# A nanobody against an LpdD-like chaperone-like protein

The target, an LpdD-like chaperone-like domain-containing protein from Clostridia: METDNFWEIKKKLTFTEICVEVRRLGDDYHILVSGGECPHIGCTVLAIPRPSLDGSGKMSSTASVLNVTGHKDEEVCRYLAEKVSAGKKTTVVCTGGIHMDGITKEQIAEIVEAMRIIAGEIVDK

The starting binder, a nanobody of 114 residues: QVQLVESGGGLVQVGGSLRLSCVVSGSIPSNNYMGWYRQAPGKRREMVADINSKGEPEYAGSVKGRFTISRDNAKKTSYLQMNNVKPEDTGVYYCRLLSYRRYWGQGTQVTVSS

Predicted structure:
């Protein structure tokens, strides 16, 4: 079901499909990431927008991370939460993860690029 | 403690102009974003314009070229100049201040009449 407050972004990779579900809660966002061999919640990240401290005037964000199963899921969830929080200038929670046993460097690169594209699509919507 | 007070809302004819003001009272960090958001009945609140402490603005596509955001840091005030207004600009306009926290004003009604 897709509405003004809920939609999906799916990206096919060579070895899996990533699904990112985006839900608005008032001005804020909840993002659920899934993909890989065994979908699960490996991480939860809360990101809060904060003007950058570097004097540039750009928006950044501050993240708080709760890991359930390991650090790999943190990288995905943190990236999405931080980028969307800074871009939308609002609070974002990202949960979930992408799990692949024996993941290769090339597969990691595919995931990283997909997350960059997905983050941009959420911010621009 | 920190309060945002909007003014300047009201009725405006299609194609007309209106200027909104937002004054911030209380102590706030100088590095912040001041912004304007709007909400039409039955719609979610959407960004209209934001401006950082260096005076660099951002606009929603629907208002670019028609609305101008500016700020006076000494007066802790932001302004939204609304030109060539359209019926779809009707809604409650909220001032927002973003620093370590988000602060919202009470909102001011803008109604575009034909």
């Amino acid at each position: 079901m897709e509405t003004d407050n809920f939609w999906e972004i799916k990206k096919k990779l060579t070895f899996t499909e990533i699904c990112v579900e985006v839900r608005r809660l008032g001005d804020d966002y909840h993002i659920l990431v899934s993909g890989g061999e065994c979908p699960h919640i490996g991480c939860t990240v809360l990101a809060i927008p904060r003007p950058s401290l570097d004097g540039s005037g750009k928006m950044s964000s501050t993240a708080s991370v709760l890991n359930v199963t390991g650090h790999k899921d943190e990288e995905v969830c943190r990236y999405l939460a931080e980028k969307v929080s800074a871009g939308k200038k609002t609070t974002v929670v990202c949960t979930g993860g992408i799990h692949m046993d024996g993941i290769t460097k090339e597969q990691i690169a595919e995931i990283v690029e997909a997350m960059r594209i997905i983050a941009g699509e959420i911010v621009d919507k | 403690q920190v309060q945002l007070v909007e003014s300047g809302g009201g009725l405006v004819q299609v194609g007309g102009s209106l200027r909104l003001s937002c004054v911030v009272s209380g102590s706030i960090p100088s590095n912040n974003y001041m912004g304007w958001y709007r909400q039409a009945p039955g719609k979610r609140r959407e960004m209209v314009a934001d401006i950082n402490s260096k005076g660099e603005p951002e606009y929603a596509g629907s208002v670019k070229g028609r609305f101008t955001i500016s700020r006076d840091n000494a007066k802790k005030t932001s302004y939204l100049q609304m030109n060539n207004v359209k019926p779809e600009d009707t809604g409650v306009y909220y001032c927002r201040l973003l620093s370590y926290r988000r602060y919202w004003g009470q909102g001011t009604q803008v109604t575009v009449s034909s």

Residues are numbered sequentially along each chain, not by an antibody scheme. All structures and binding changes described here were computed, and none was measured.

The site on the target included strand residues Pro49 and Met59, the loop from Ser52 to Lys58, and a second loop from Lys89 to Thr91. The binder's CDR1 and CDR2 hydrogen-bonded to the backbone of the first loop, and all three CDRs met the target's Lys89. To one side, the binder's framework Arg45 paired with the target's Asp27, while its Arg44 lay against the target's like-charged Arg24. Each mutant was made from the best design so far, called the baseline, and compared with it.

## CDR1 and CDR3 around the target's Lys89

The first edit was Y33W, in CDR1. The binder's Tyr33 had rested against the target's Gly57, Lys58, Met59 and Lys89, hydrogen-bonding to the backbone of Gly57 and Met59. With this edit, the binder was predicted to bind the target more readily. Trp33 kept the bond to Gly57, gave up the one to Met59, and lay against Pro51, Met59 and Lys89. The larger indole ring probably covered more of the nonpolar surface formed by proline, methionine and the lysine's hydrocarbon stem. Y33W was carried into the baseline.

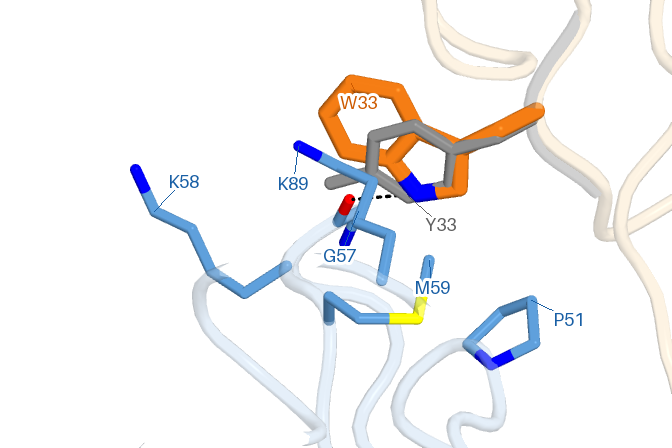
Y33W beside the target's Pro51, Gly57, Met59 and Lys89, with the old side chain gray, the new one orange and target residues blue. In every panel, a dashed line is a polar contact in that particular model; the description keeps to bonds found in a majority of the models.

The next mutant, R96L+L98M+Y100D, altered CDR3. The binder's Arg96 had hydrogen-bonded to the backbone of the target's Lys89, Leu98 had contacted Pro49, Met59 and Lys89, and Tyr100 had leaned on Arg50. The predicted result was a loss of binding. Leu96 and Asp100 found no lasting partners, and Met98 no longer reached Pro49. The binder's Arg102 gained a bond to the Lys89 backbone but let go of Asp28 and Thr91. CDR3 seemed to have loosened in several places, so no single edit could be blamed.

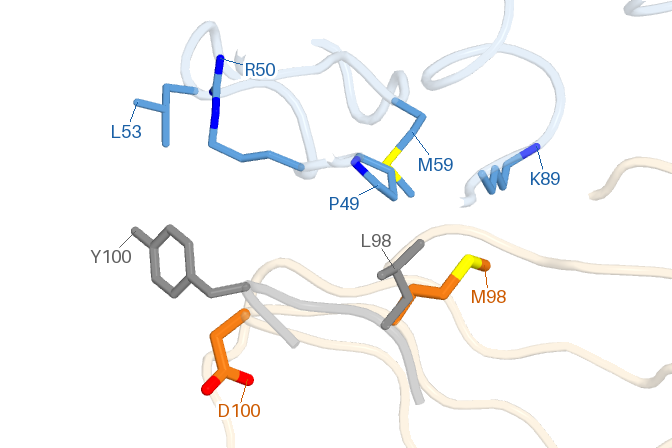
L98M+Y100D with the target's Pro49, Arg50, Met59 and Lys89.

## CDR2 and the neighboring loops

K54H+E58K+S99R changed two CDR2 residues and one in CDR3. The binder's Lys54 had hydrogen-bonded to the backbone of the target's Ser56, Glu58 had formed a salt bridge with Lys89, and Ser99 had only grazed Pro49, Arg50 and Pro51. Against the baseline, this mutant lost heavily on predicted affinity. His54 contacted Ser56 and bonded to the backbone of Gly55 and Ser56, and Arg99 stayed peripheral, but the binder's new Lys58 had no stable partner. Replacing a salt bridge with a like charge near the target's Lys89 was a plausible cause, although that edit was not tested alone.

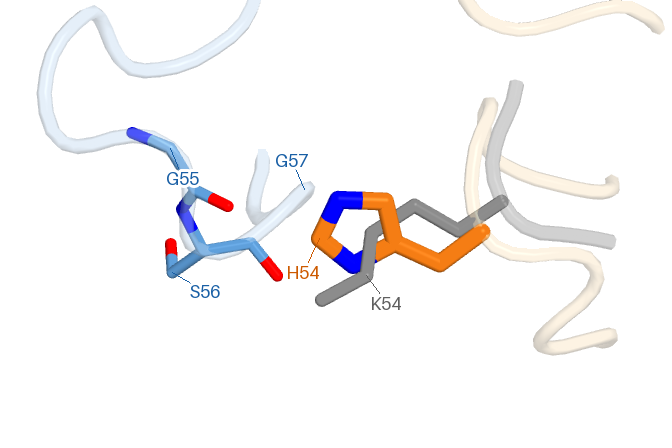
K54H with the target's Gly55, Ser56 and Gly57.

W33Y+K54G+S99G restored the binder's original tyrosine in place of Trp33, which lay on the target's Pro51, Met59 and Lys89. It also removed the side chains of Lys54, next to the target's Ser56, and the marginal Ser99. In predicted binding, the mutant was far inferior to the baseline. The model could not place it reliably, so no new contacts could be read. Tyr33 had been compatible with a defined complex in the starting design, which suggested that the glycines contributed, perhaps by making their loops more flexible.

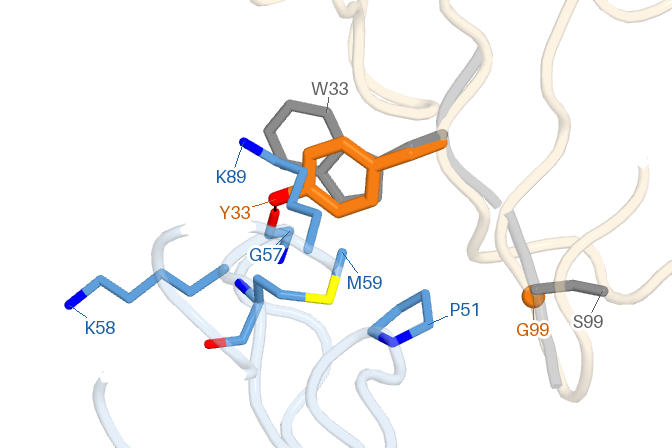
W33Y+S99G with the target's Pro51, Gly57, Met59 and Lys89.

N31W+W33F+K54N replaced three binder residues that had hydrogen-bonded to the backbone of one target loop: Asn31 to Ser52, Trp33 to Gly57 and Lys54 to Ser56. With these edits, the binder was expected to bind much less readily. Again no dependable binding position emerged. Phenylalanine lacks a side-chain hydrogen-bond donor, and tryptophan is far bulkier than asparagine, but these remained only possible explanations.

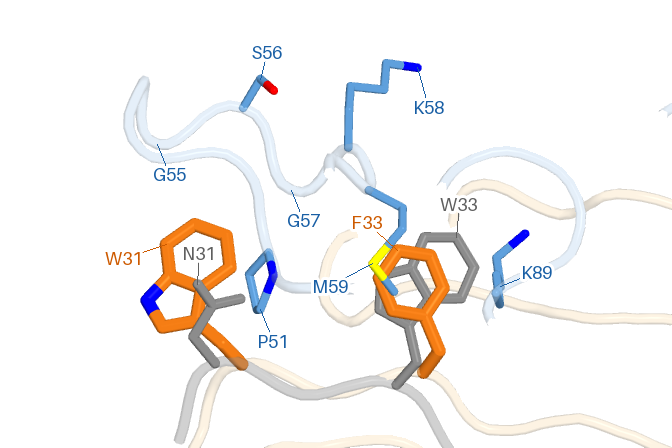
W33F+N31W with the target's Pro51, Gly57, Met59 and Lys89.

W33N+D50Q+S99F touched every CDR. The binder's Trp33 had covered the target's Pro51, Met59 and Lys89, Asp50 had lain against Lys89, and Ser99 had skimmed the edge of the site. The computed result was a large loss of binding. Asn33 merely brushed Pro51, while Gln50 still met Lys89 and Phe99 added no real packing. A new hydrogen bond from the binder's Arg44 to the target's Asn5 did not compensate. Uncovering the nonpolar patch was the likeliest cause, though the other edits may have shared in it.

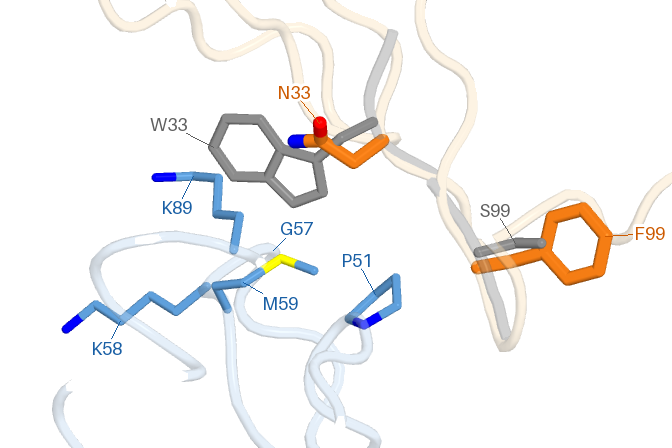
W33N+S99F with the target's Pro51, Gly57, Met59 and Lys89.

## CDR3 and the adjoining CDR1 residues

R96Q changed only the binder arginine that hydrogen-bonded to the backbone of the target's Lys89. Against the baseline, the mutant lost on predicted affinity. Gln96 made no persistent contact, presumably because it was too short to reach. The binder's Arg102 shifted onto the Lys89 backbone and Thr90, abandoning its salt bridge with Asp28 and its bond to Thr91. The bond from the binder's Arg44 to the target's Asn5 reappeared. Arg96 thus seemed both to supply a contact and to help position its neighbor.

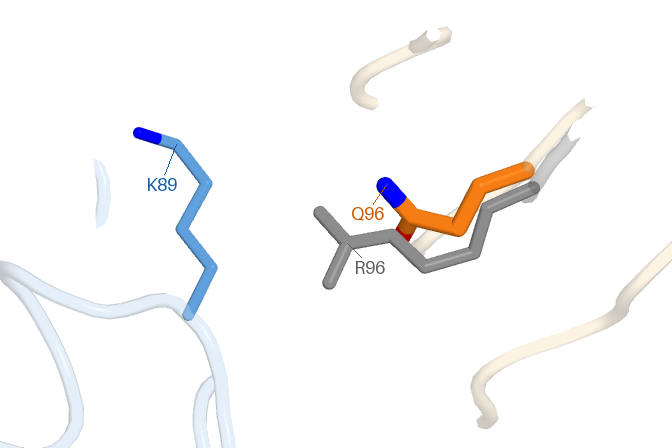
R96Q with the target's Lys89.

S99N enlarged the binder serine that sat just within reach of the target's Pro49, Arg50 and Pro51. In predicted binding, it left the binder roughly on par with the baseline. Asn99 was equally remote from those residues, so its amide apparently had nothing to add. The serine was retained.

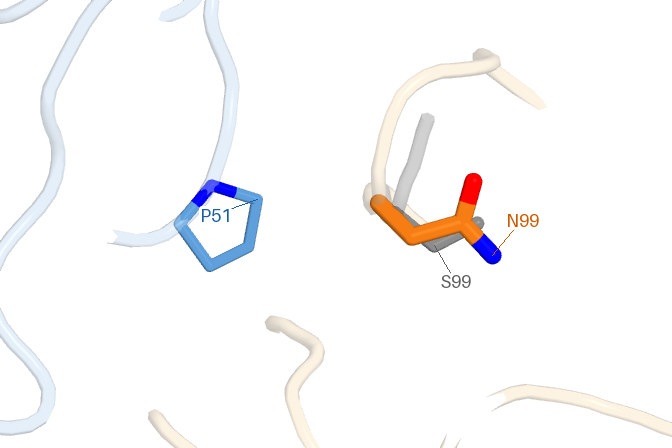
S99N with the target's Pro51.

W33I put a branched aliphatic residue in place of the binder's indole, which had lain on the target's Pro51, Met59 and Lys89 and bonded to Gly57. The binder was now predicted to bind less readily. Ile33 still contacted Pro51 and Met59, but lost Lys89 and the hydrogen bond. Hydrophobicity alone appeared insufficient here: the position favored a broad ring that could also donate a hydrogen bond.

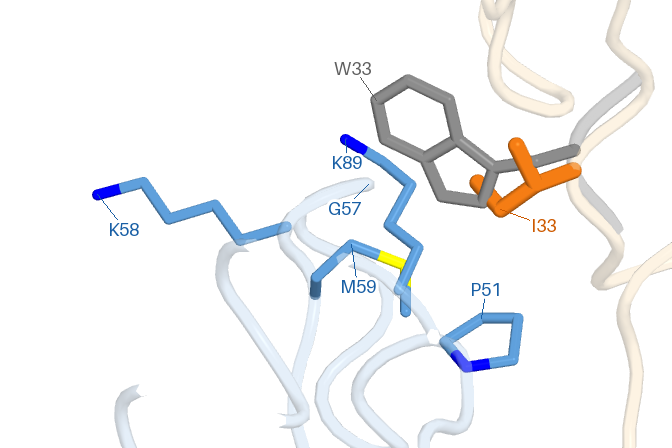
W33I with the target's Pro51, Gly57, Met59 and Lys89.

S99A removed the hydroxyl from the binder's Ser99, on the fringe of the target's Pro49 to Pro51. The model indicated essentially no change in binding, and the baseline stood. Ala99 made the same glancing contacts. Together with S99N, this implied that the hydroxyl contributed little and that the position tolerated small side chains.

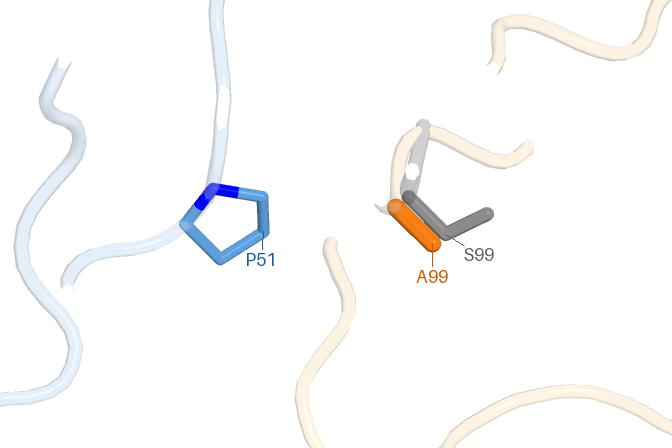
S99A with the target's Pro51.

In N32S+S99D+R102Y, the binder's Asn32 and Ser99 had only grazed the target near Pro51, whereas Arg102 had paired with Asp28 and hydrogen-bonded to Thr90 and Thr91. This mutant fell behind the baseline on predicted affinity. Ser32 and Asp99 remained marginal. Tyr102 lay against Pro49 and Thr90 and bonded to Thr91, including its backbone, but could not form the salt bridge. The lost charge pair may have outweighed the new packing, although the other edits could not be excluded.

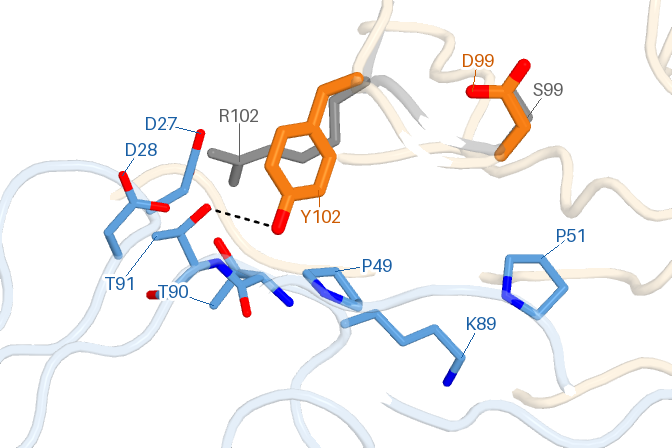
R102Y+S99D with the target's Asp28, Pro49, Pro51, Thr90 and Thr91.

R96L, now alone, again replaced the binder arginine that bonded to the backbone of the target's Lys89. In modelled binding, the mutant was inferior to the baseline. Leu96 made no regular contact. The binder's Leu98 picked up Pro51 and its Arg102 settled against Thr90, but Arg102 lost its bond to Thr91. Since polar glutamine and nonpolar leucine had both fallen short, arginine's long reach and hydrogen-bond donors probably mattered in this baseline.

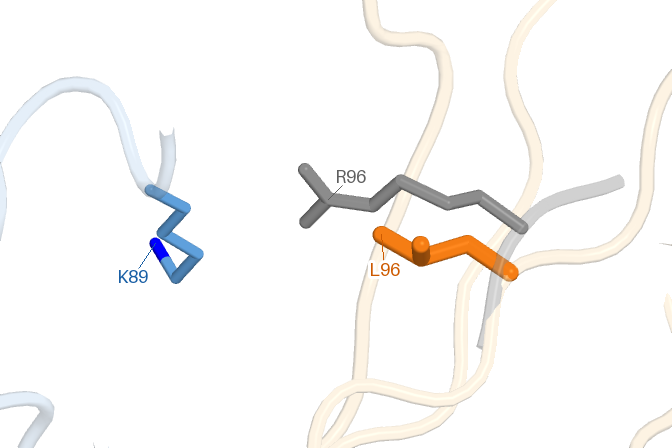
R96L with the target's Lys89.

## The target's loop from Ser52 to Gly57

K54E reversed the charge of the binder's CDR2 lysine, which had hydrogen-bonded to the backbone of the target's Ser56. The binder was then predicted to bind less readily. Glu54 made only a faint contact with Gly57, and the bond from the binder's Arg44 to the target's Asn5 appeared once more. A carboxylate cannot donate a hydrogen bond to a backbone carbonyl, which could explain the loss. Keeping a donor was no guarantee, however, as the combination containing His54 had shown.

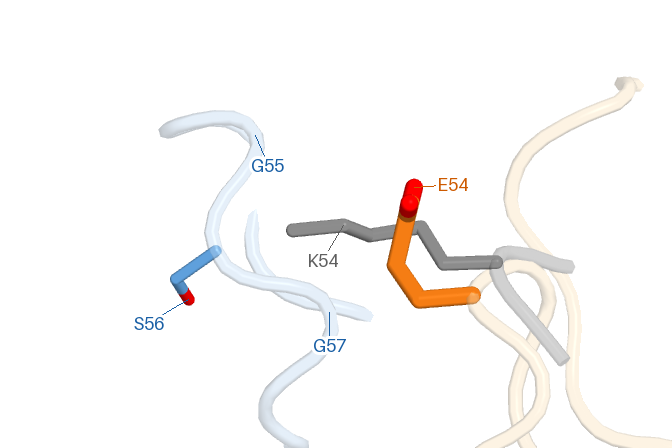
K54E with the target's Gly55, Ser56 and Gly57.

N31L exchanged the binder's CDR1 asparagine, bonded to the backbone of the target's Ser52, for a nonpolar residue of similar size. The predicted result was a loss of binding. Leu31 rested against the target's Leu53, but the Ser52 bond disappeared, as did the bond from the binder's Arg102 to Thr91. The new hydrophobic contact apparently did not repay the polar ones.

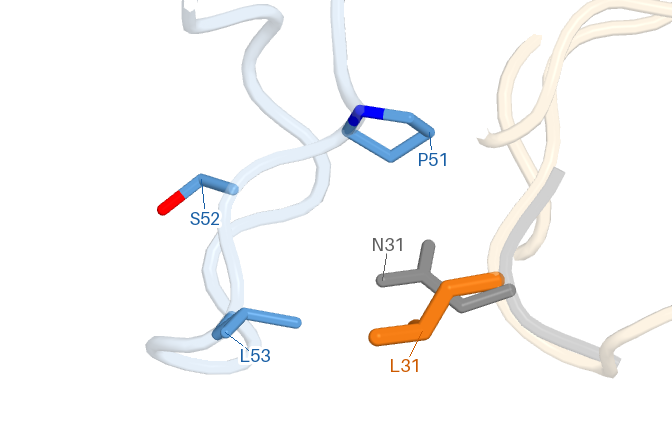
N31L with the target's Pro51, Ser52 and Leu53.

## The surface around the target's Pro51 and Met59

D50N+L98W+S99A combined an edit in CDR2 with two in CDR3. The binder's Asp50 had contacted the target's Lys89, Leu98 had lain on Pro49, Met59 and Lys89, and Ser99 had been peripheral. Against the baseline, the mutant won on predicted affinity, and all three edits were carried forward.

Trp98 covered Pro51, Met59 and Lys89 and hydrogen-bonded to the Lys89 backbone, a bond that the binder's Arg96 no longer made. Asn50 scarcely reached Lys89, and Ala99 only brushed Pro51. The binder's Arg102 moved against Pro49, keeping its bond to Thr91 but releasing Asp28 and Thr90. A second indole supplying both packing and a backbone bond was a reasonable explanation. S99A had been neutral alone, but L98W and D50N were never separated.

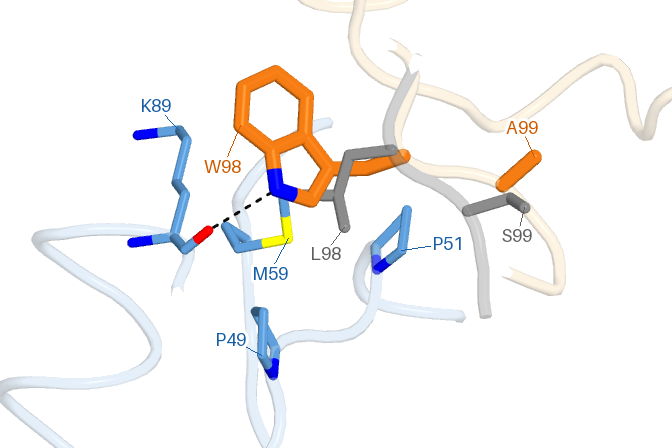
L98W+S99A with the target's Pro49, Pro51, Met59 and Lys89.

W33Y+W98L+R102K was made from this new baseline. The binder's Trp33 and Trp98 had shared the target's Pro51, Met59 and Lys89, and Arg102 had contacted Pro49 and bonded to Thr91. In predicted binding, the mutant was far inferior, and its position on the target could not be established. Losing both indoles probably cost much, but the starting design had formed a defined complex with Tyr33 and Leu98. R102K, or the inherited edits in this setting, may therefore have contributed.

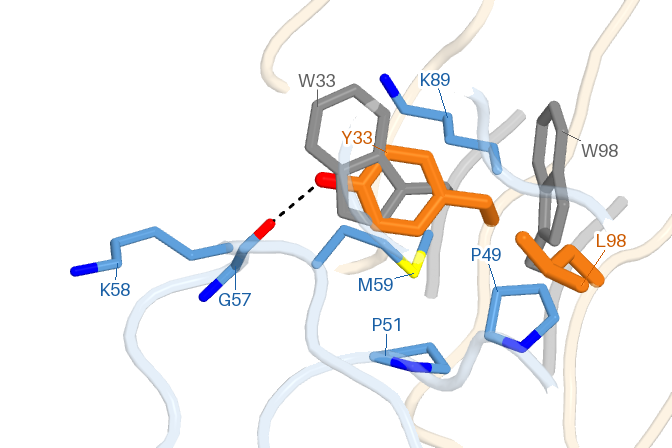
W33Y+W98L with the target's Pro49, Pro51, Gly57, Met59 and Lys89.

## What the target wants from a binder

The best design carried Y33W+D50N+L98W+S99A. It was predicted to bind far better than the starting nanobody, with moderate confidence in the modelled interface.

Its sequence was: QVQLVESGGGLVQVGGSLRLSCVVSGSIPSNNWMGWYRQAPGKRREMVANINSKGEPEYAGSVKGRFTISRDNAKKTSYLQMNNVKPEDTGVYYCRLWAYRRYWGQGTQVTVSS

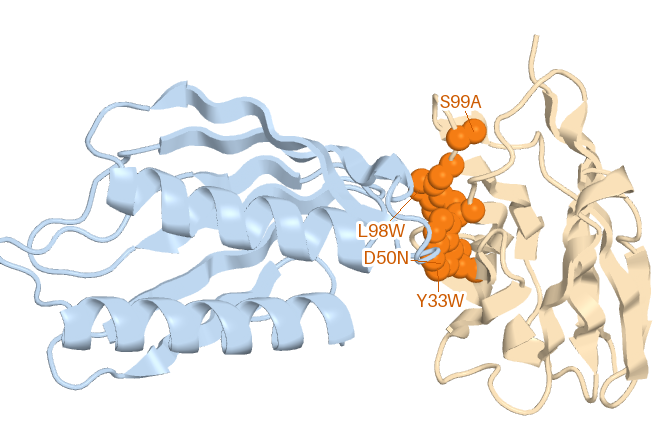
The whole final complex, with the target pale blue, the binder pale orange and the side chains that differ from the start as orange spheres.

The predictions favored broad aromatic side chains that could donate hydrogen bonds over the target's Pro51, Met59 and Lys89. The evidence was direct for tryptophan at binder position 33, and came from a combination at position 98. Around this core, they favored polar partners for the target's exposed backbone: the binder's Asn31 for Ser52, and Lys54 for Ser56. The best design also kept Asn52 bonded to the target's Gly57, Glu58 paired with Lys89, Arg45 paired with Asp27 and Arg102 bonded to Thr91, although none of these was tested alone. Binder position 99 accepted serine, alanine or asparagine.

The predictions argued against a smaller side chain at binder position 33, leucine at 31 and an acid at 54. They also disfavored replacing Arg96 while it supplied the bond to the target's Lys89 backbone and, less certainly, placing a positive charge at binder position 58, facing that lysine.